# A minibinder against a phage tail assembly chaperone

The target is the phage tail assembly chaperone protein (E, or 41 or 14), or possibly one domain of it: MLSRESILAADDLPREEVSIPEWNGTVFVQTMTGTERDRLEAAYNKEPGKDFRARMAVATVCDETGKRLFSEKDILPLGTKSAAALDRILEVAMRLSAFTKKDVDALEGNSNASPSEDSASSSH

The starting design is a 63-residue minibinder: MPLSPAEQREHYRRKAREYRPRYLAMRARRKAAGLAGDDDDAGLTTEEKIDQAEYIMYLRLLQ

Backbone model:
Amino acid sequence: MLSRESILAADDLPREEVSIPEWNGTVFVQTMTGTERDRLEAAYNKEPGKDFRARMAVATVCDETGKRLFSEKDILPLGTKSAAALDRILEVAMRLSAFTKKDVDALEGNSNASPSEDSASSSH
Amino acid sequence: MPLSPAEQREHYRRKAREYRPRYLAMRARRKAAGLAGDDDDAGLTTEEKIDQAEYIMYLRLLQ
Repeated sequence: MLSRESILAADDLPREEVSIPEWNGTVFVQTMTGTERDRLEAAYNKEPGKDFRARMAVATVCDETGKRLFSEKDILPLGTKSAAALDRILEVAMRLSAFTKKDVDALEGNSNASPSEDSASSSH
Repeated sequence: MPLSPAEQREHYRRKAREYRPRYLAMRARRKAAGLAGDDDDAGLTTEEKIDQAEYIMYLRLLQ
């Protein structure tokens, strides 16, 4: 049985080393915390379609210990960097943070939160 | 005036409805090109990744 202490102590944020040839080095990409995901989604809802690659990098790129390299102030500077380099980061970030087709299918299949209200038919 | 919880949920529903056609069109193009399969995330272009992620974000907010 899980406890408060075992849950809070668990190392539950996997990270993956990513080679970035455009920058002659590597970074780590880590799964988002719950707080980081909430922040990303709120920011994107406010400004849809803006700075997606950079926002994902800020939310996930870290050093070998999991310490984030970037903060919100870095979104615009990151937007000036190689799109190919940011895309290498994006691919890993999406996989680790559950932005996959399987996640779409789960959200549509297991939820009563349909985009359309026309599909509901109640029995009782 | 800030949106009530019910108004905010309706806003997210409207956004999910707006983004769903883009996601479905992307999936239809990939199926027509013979790219549908068990690894449907392999080889997505950046624009395809964005379409998928945006739809997921609004689906999650609607939950």

The site includes a hydrophobic patch formed by target Tyr44, Phe52, Met94 and Phe99, and a target helix bearing Lys101, Val104, Leu107 and Glu108. The binder's second helix lies across both, while its first helix meets that target helix and the loop beyond it.

All structures and outcomes here come from computational prediction, and none reflects a measured affinity. Each trial mutates the parent sequence, meaning the best binder design so far, and is compared with it.

## The second helix around target Phe99

Trial 1 puts leucine in place of Gln52, which hydrogen-bonds to the backbone of target Phe99 and rests against target Thr100. Predicted binding is reduced, and the variant has no reliable placement. Leucine's side chain cannot form that hydrogen bond, which may account for the loss.

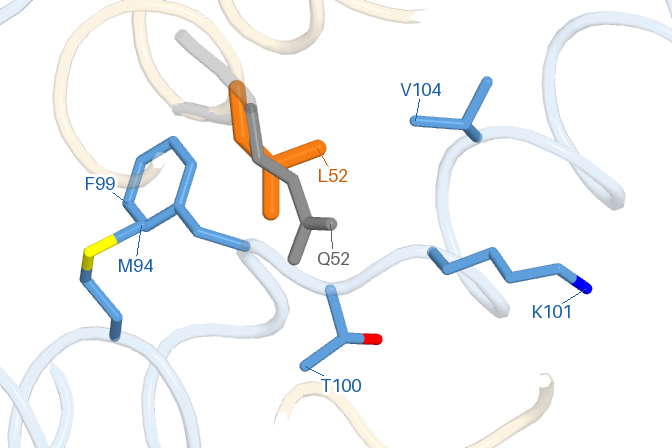
Leucine in place of Gln52 near target Phe99 and Thr100, with the old side chain gray, the new one orange and target residues blue. In every panel, a dashed line is a polar contact in that particular model; the description keeps to bonds found in a majority of the models.

Trial 2 tests valine in place of Ile56, which touches target Phe99 and Val104. Predicted binding is essentially unchanged, and the parent sequence stays. The smaller valine keeps only the Phe99 contact, while binder Arg60 and Leu61 meet target Glu41, perhaps compensating.

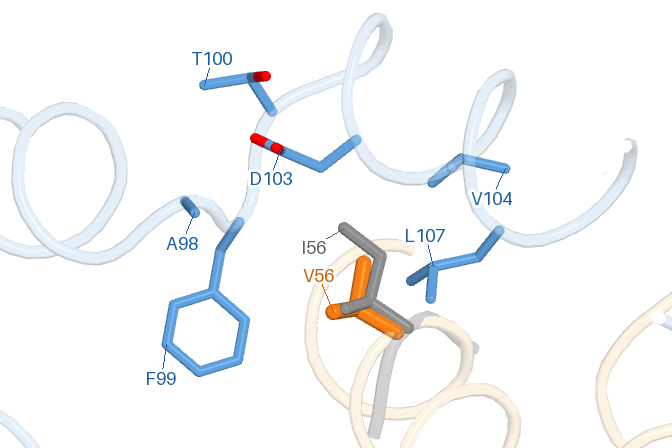
Valine in place of Ile56, with target Phe99 and Val104.

In trial 3, isoleucine stands in place of Ala53, a small residue facing target Phe52 and Phe99. Predicted binding improves, and the mutation is carried forward. Isoleucine retains both contacts and reaches target Tyr44 and Met94, suggesting that it fills hydrophobic space that alanine leaves empty. Binder Lys49 also gains a salt bridge to target Glu91, although the one between binder Arg20 and target Glu108 is lost.

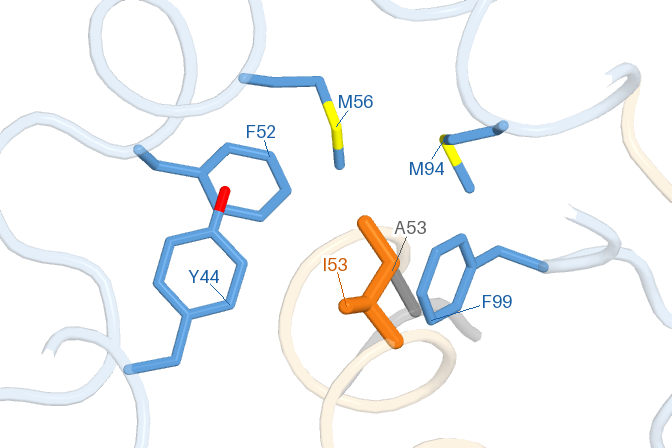
Isoleucine in place of Ala53, among target Tyr44, Phe52, Met94 and Phe99.

## Arginines on the two helices

Trial 4 puts asparagine in place of Arg13, a first-helix residue with no stable target contact in the current parent sequence. The result is reduced predicted binding. Asparagine only grazes target Ala113, and the contacts do not explain the decline.

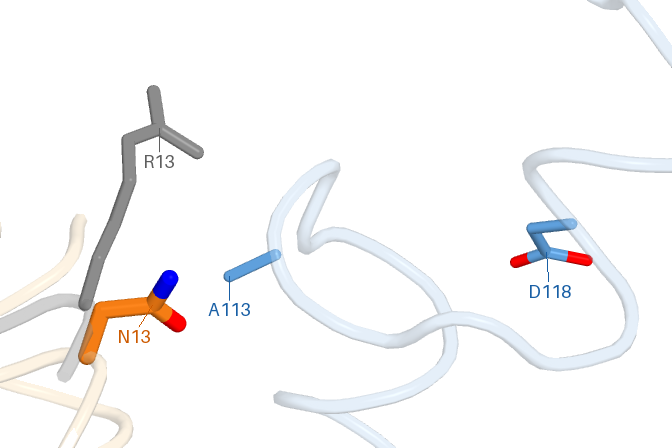
Asparagine in place of Arg13, with target Ala113 and Asp118.

Trial 5 introduces lysine in place of Arg60, late in the second helix. The arginine hydrogen-bonds to the backbone of target Ser97 and Ala98 and touches target Leu107, despite lying near the positive target Arg37. Predicted binding is reduced. Lysine touches target Phe99 and remains near Arg37, but loses the hydrogen bonds. Arginine's longer reach and branched hydrogen-bonding group probably supply something that charge alone cannot.

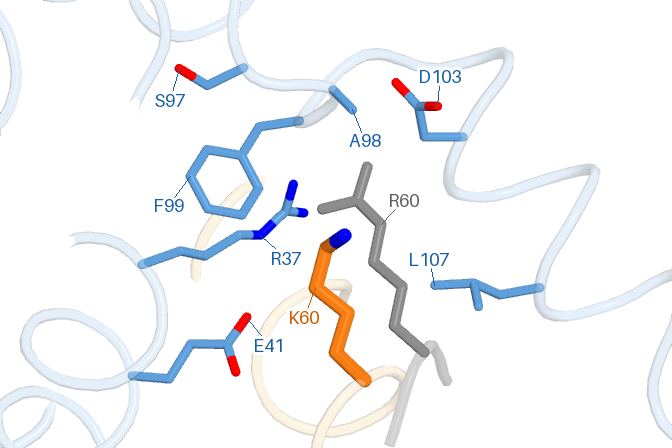
Lysine in place of Arg60, with target Arg37, Ser97, Ala98 and Phe99.

Trial 6 tests leucine in place of the same Arg60. Predicted binding falls sharply, with no dependable model of the complex. Removing the like charge beside target Arg37 apparently does not make up for giving up the backbone hydrogen bonds.

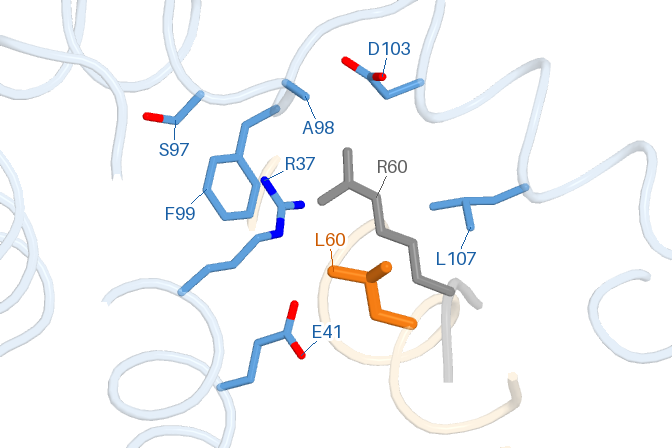
Leucine in place of Arg60, with target Arg37, Ala98 and Leu107.

## The hydrophobic patch and the interface edges

Trial 7 combines threonine in place of Ile50, which rests on target Phe52, with arginine in place of Gln52, the partner of the target Phe99 backbone. Predicted binding is greatly reduced, and the binder's position becomes uncertain. Lost hydrophobic contact and a disturbed hydrogen bond are both plausible causes, but the trial cannot separate them.

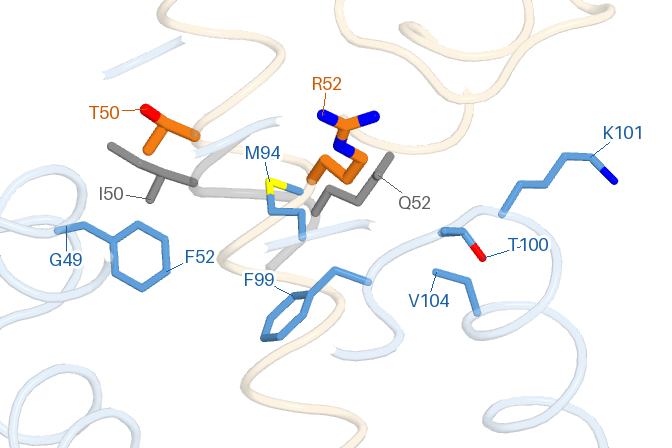
Threonine in place of Ile50 and arginine in place of Gln52, with target Phe52 and Phe99.

Trial 8 pairs arginine in place of Lys15, which has no lasting contact from the first helix, with alanine in place of the terminal Gln63, which touches target Leu107 and hydrogen-bonds to target Asn110. Together they reduce predicted binding. The new arginine reaches target Pro48, whereas alanine loses the hydrogen bond and only brushes Leu107. That loss may outweigh the gain, though neither mutation is tested alone.

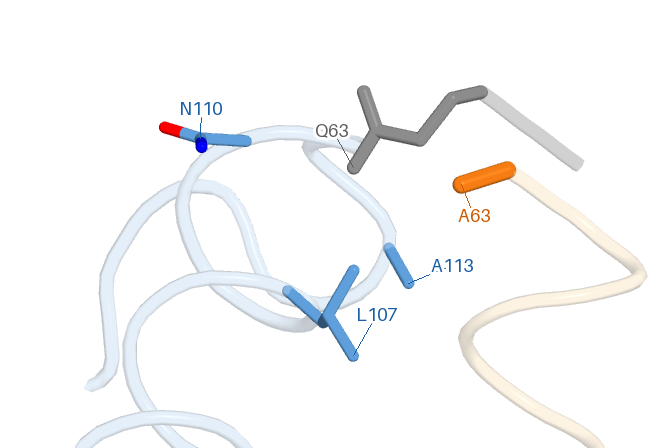
Alanine in place of Gln63, with target Leu107 and Asn110.

Trial 9 puts methionine in place of Glu54, a second-helix residue in faint contact with target Tyr44, Pro48 and Gly49. Predicted binding is improved, and this variant becomes the parent sequence. Methionine settles against Tyr44 and Pro48, whose rings probably suit a flexible nonpolar chain better than a carboxylate. Binder Met57 also reaches target Asn45, and binder Arg20 regains its salt bridge with target Glu108.

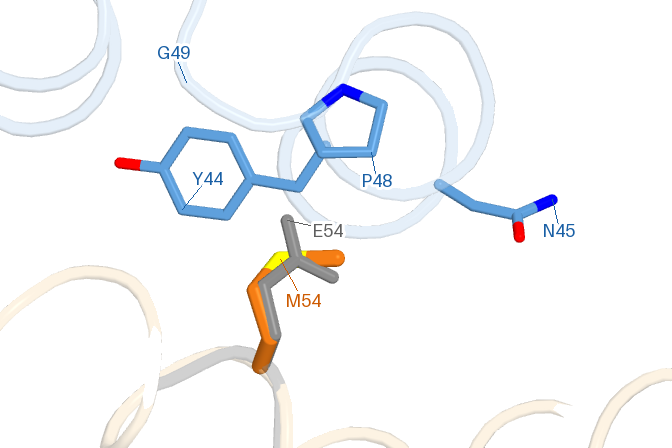
Methionine in place of Glu54, with target Tyr44 and Pro48.

## The charged rim and target Val104

Trial 10 tests glutamate in place of Arg27, which leans from the first helix onto target Lys101. Predicted binding is greatly reduced. Glutamate keeps the contact and even forms a salt bridge with Lys101, so the contacts leave this result unexplained. An attractive charge pair does not guarantee a better design.

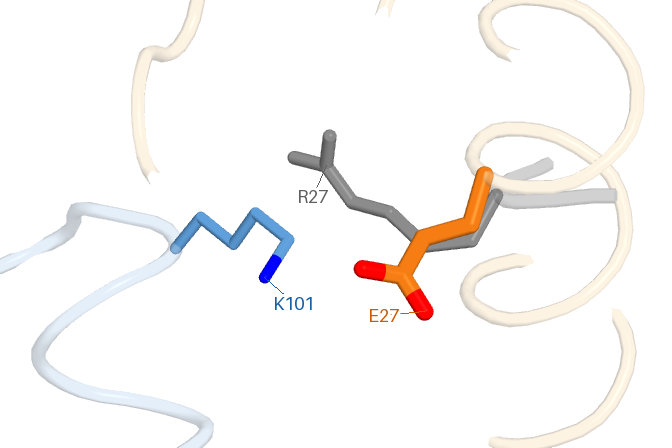
Glutamate in place of Arg27, beside target Lys101.

Trial 11 alters both ends of the second helix, with arginine in place of Thr46 and lysine in place of Leu61. The threonine hydrogen-bonds to target Arg53, and the leucine scarcely reaches target Glu41. Predicted binding improves, and both mutations join the parent sequence. Binder Arg46 hydrogen-bonds to the backbone of target Gly49 and lies against Arg53 despite their like charges, while binder Lys61 forms a salt bridge with Glu41. Either new interaction, or both, could underlie the gain.

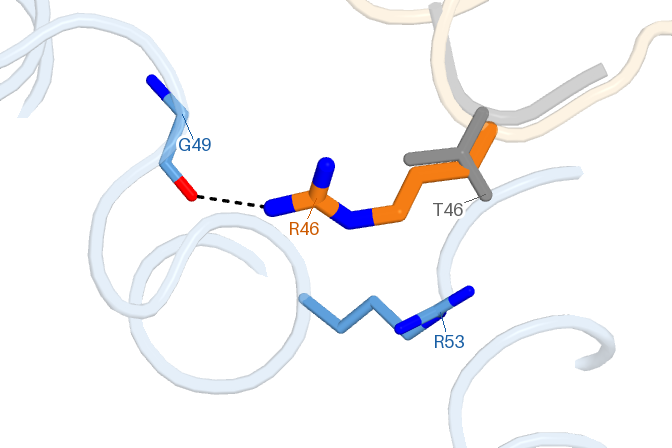
Arginine in place of Thr46, with target Gly49 and Arg53.

Trial 12 introduces isoleucine in place of Tyr23, the first helix's contact with target Val104. A large reduction in predicted binding follows. Isoleucine hardly reaches Val104, and binder Arg27 and Asp40 leave target Lys101, with Arg27 pairing instead with target Asp105 and Glu108. The long aromatic side chain may both span the gap and keep its neighbours aligned.

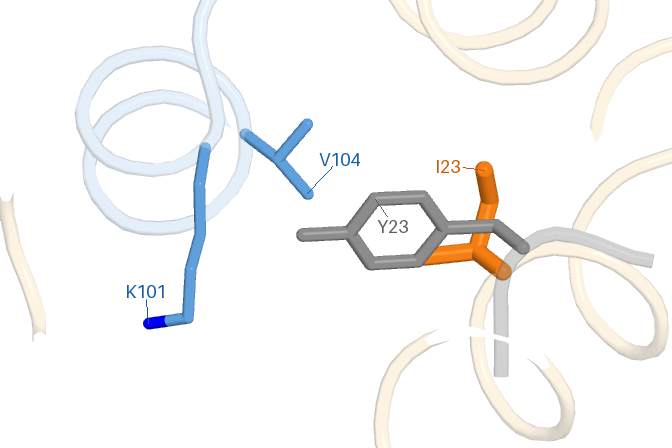
Isoleucine in place of Tyr23, with target Lys101 and Val104.

## Target Leu107 and the loop beyond

Trial 13 puts histidine in place of Arg17, which touches target Pro115 from the first helix, and phenylalanine in place of Leu62, which skims target Ala113 from the second. Predicted binding is reduced. Neither new ring holds a target contact, and binder Gln63 slips off target Leu107. The pair seems to loosen this edge, though each mutation's share is unknown.

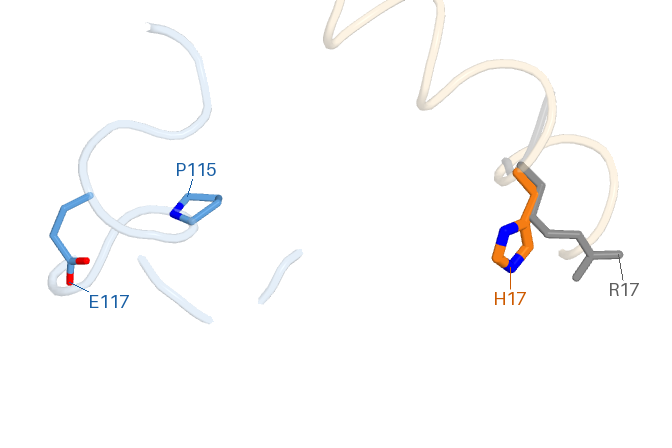
Histidine in place of Arg17, with target Pro115 and Glu117.

Trial 14 tests glutamine in place of Arg60, which in this parent sequence hydrogen-bonds to the target Ala98 backbone and touches target Leu107. Predicted binding drops steeply. Glutamine keeps the Leu107 contact and hydrogen-bonds to target Arg37, but loses Ala98, and contacts elsewhere rearrange. As with lysine and leucine, the likely shortcoming is a failure to reproduce arginine's hold on the backbone.

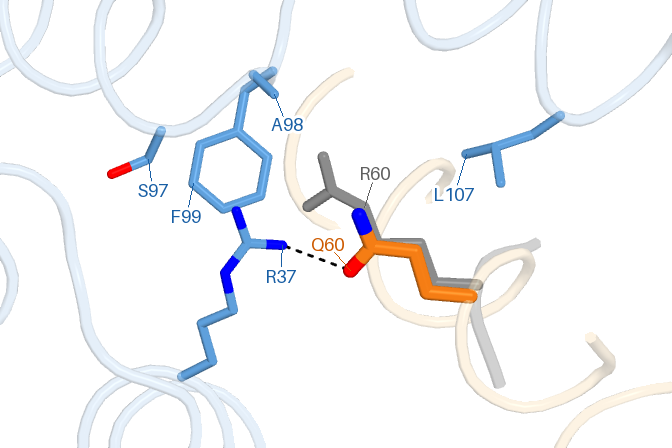
Glutamine in place of Arg60, with target Arg37, Ala98 and Leu107.

In trial 15, arginine stands in place of Leu59, another second-helix contact with target Leu107. Predicted binding stays about level, so the mutation is not kept. Arginine still touches Leu107, hydrogen-bonds to its backbone and to target Ser111, and forms a salt bridge with target Glu108. Binder Tyr55, however, no longer rests against Glu108, so the new interactions may simply replace an existing one.

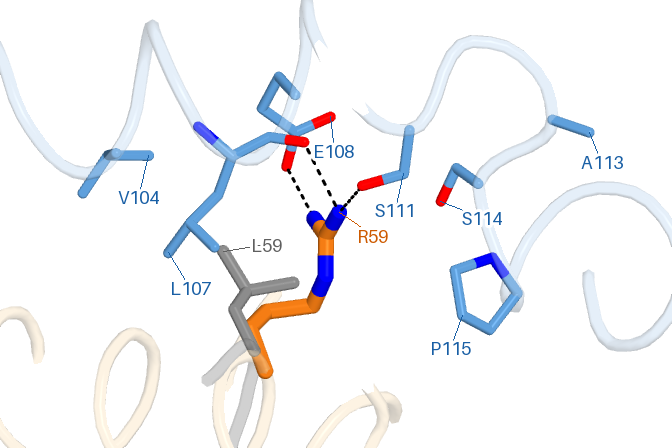
Arginine in place of Leu59, with target Leu107, Glu108 and Ser111.

## Around target Pro48 and Glu108

Trial 16 puts glutamine in place of Tyr19, a first-helix residue in light contact with target Pro48. This reduces predicted binding. Glutamine grazes target Tyr44, and among several changes elsewhere, binder Lys49 loses a salt bridge with target Asp87. The tyrosine may act indirectly, by helping to position the helices.

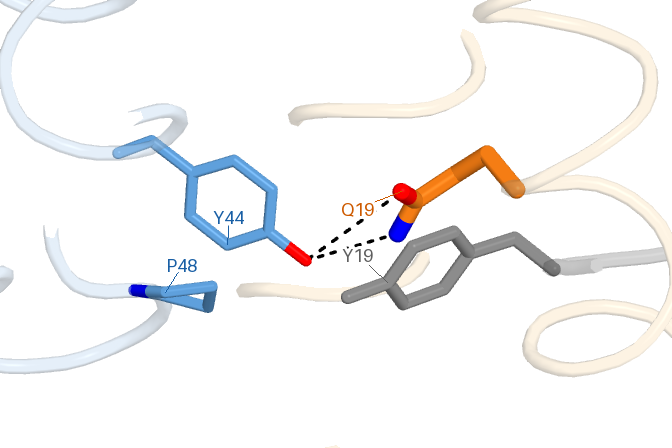
Glutamine in place of Tyr19, with target Tyr44 and Pro48.

Trial 17 combines glutamate in place of Tyr55 with alanine in place of Lys61. The tyrosine lies against target Val104 and hydrogen-bonds to target Glu108, while the lysine pairs with target Glu41. Predicted binding is much reduced, and no trustworthy arrangement emerges. Loss of the ring, repulsion from Glu108 and removal of the salt bridge could each contribute.

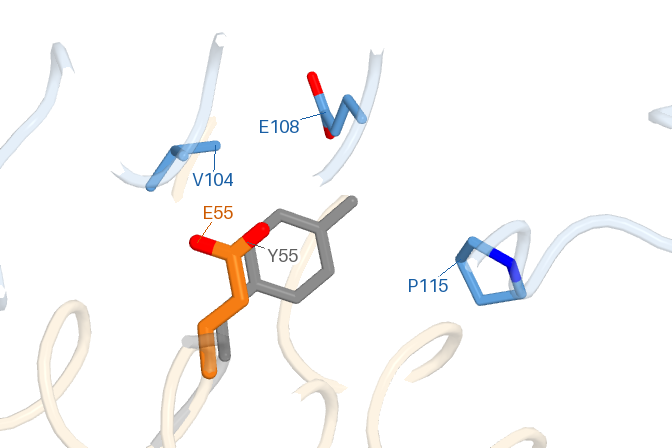
Glutamate in place of Tyr55, overlaid on the parent sequence's pose, with target Val104 and Glu108.

Trial 18 introduces glutamate in place of Arg20, the salt-bridge partner of target Glu108, and tyrosine in place of Arg60, the partner of the target Ala98 backbone. Predicted binding falls heavily, and the binder cannot be placed with confidence. Both polar interactions are probably disrupted, but this pairing does not reveal their separate costs.

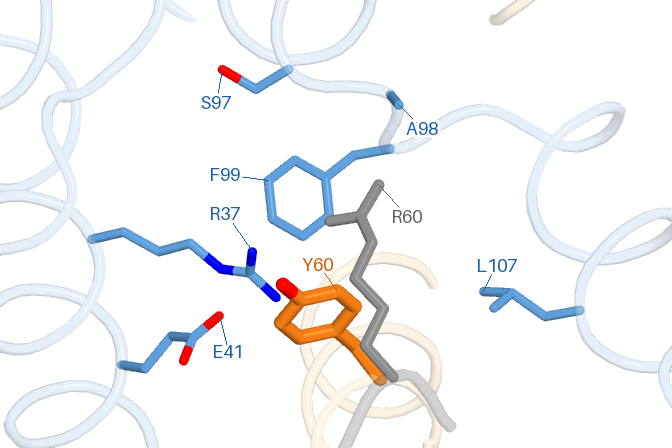
Tyrosine in place of Arg60, overlaid on the parent sequence's pose, with target Arg37, Ala98 and Leu107.

Trial 19 tests glutamate in place of Arg20 alone, opposite target Glu108. Predicted binding is again greatly reduced. Neighbouring negative charges replace the salt bridge, the binder shifts, and packing is lost between binder Ile50 and target Gly49 and between binder Tyr55 and Glu108. Repulsion is a likely cause, since trial 3 improves on its parent sequence despite losing the same bridge.

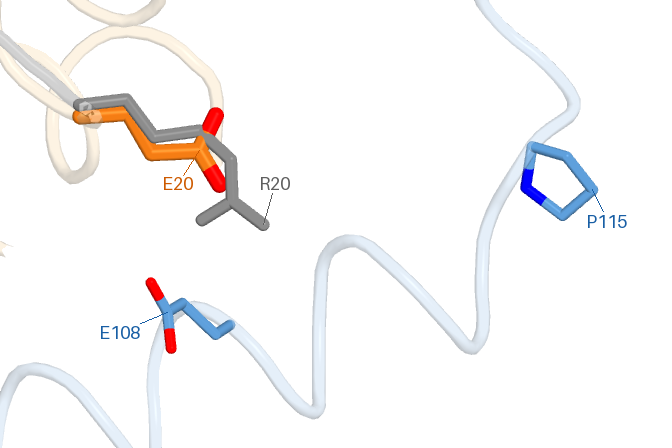
Glutamate in place of Arg20, with target Glu108 and Pro115.

## The interface as a whole

The best design comes from trial 11 and carries Arg46, Ile53, Met54 and Lys61. Its interface is confidently modelled, and its predicted binding is greatly improved over the start.

Its sequence is: MPLSPAEQREHYRRKAREYRPRYLAMRARRKAAGLAGDDDDAGLTREEKIDQIMYIMYLRKLQ

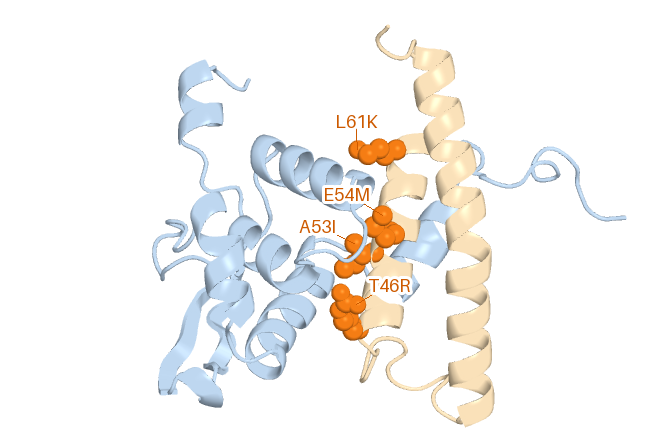
The whole final complex, with the target pale blue, the binder pale orange and side chains that differ from the start as orange spheres.

The predictions favor a second helix with substantial nonpolar side chains at its centre: isoleucine at binder position 53 against target Tyr44, Phe52, Met94 and Phe99, and methionine at 54 against target Tyr44 and Pro48. Around these, they favor binder Gln52 and Arg60 for hydrogen bonds to the target backbone, binder Tyr23 against target Val104, and binder Arg20 opposite target Glu108. Binder Arg46 and Lys61 are favored as a pair, and support for keeping binder Ile50, Tyr55 and Gln63 likewise comes only from combined mutations.

Valine at binder position 56 and arginine at 59 are tolerated without predicted gain. The predictions most strongly disfavor glutamate at 20 or 27, isoleucine at 23, and leucine or glutamine at 60, where even lysine falls short. They also favor keeping binder Arg13 and Tyr19, whose sparse contacts do not make them free to change.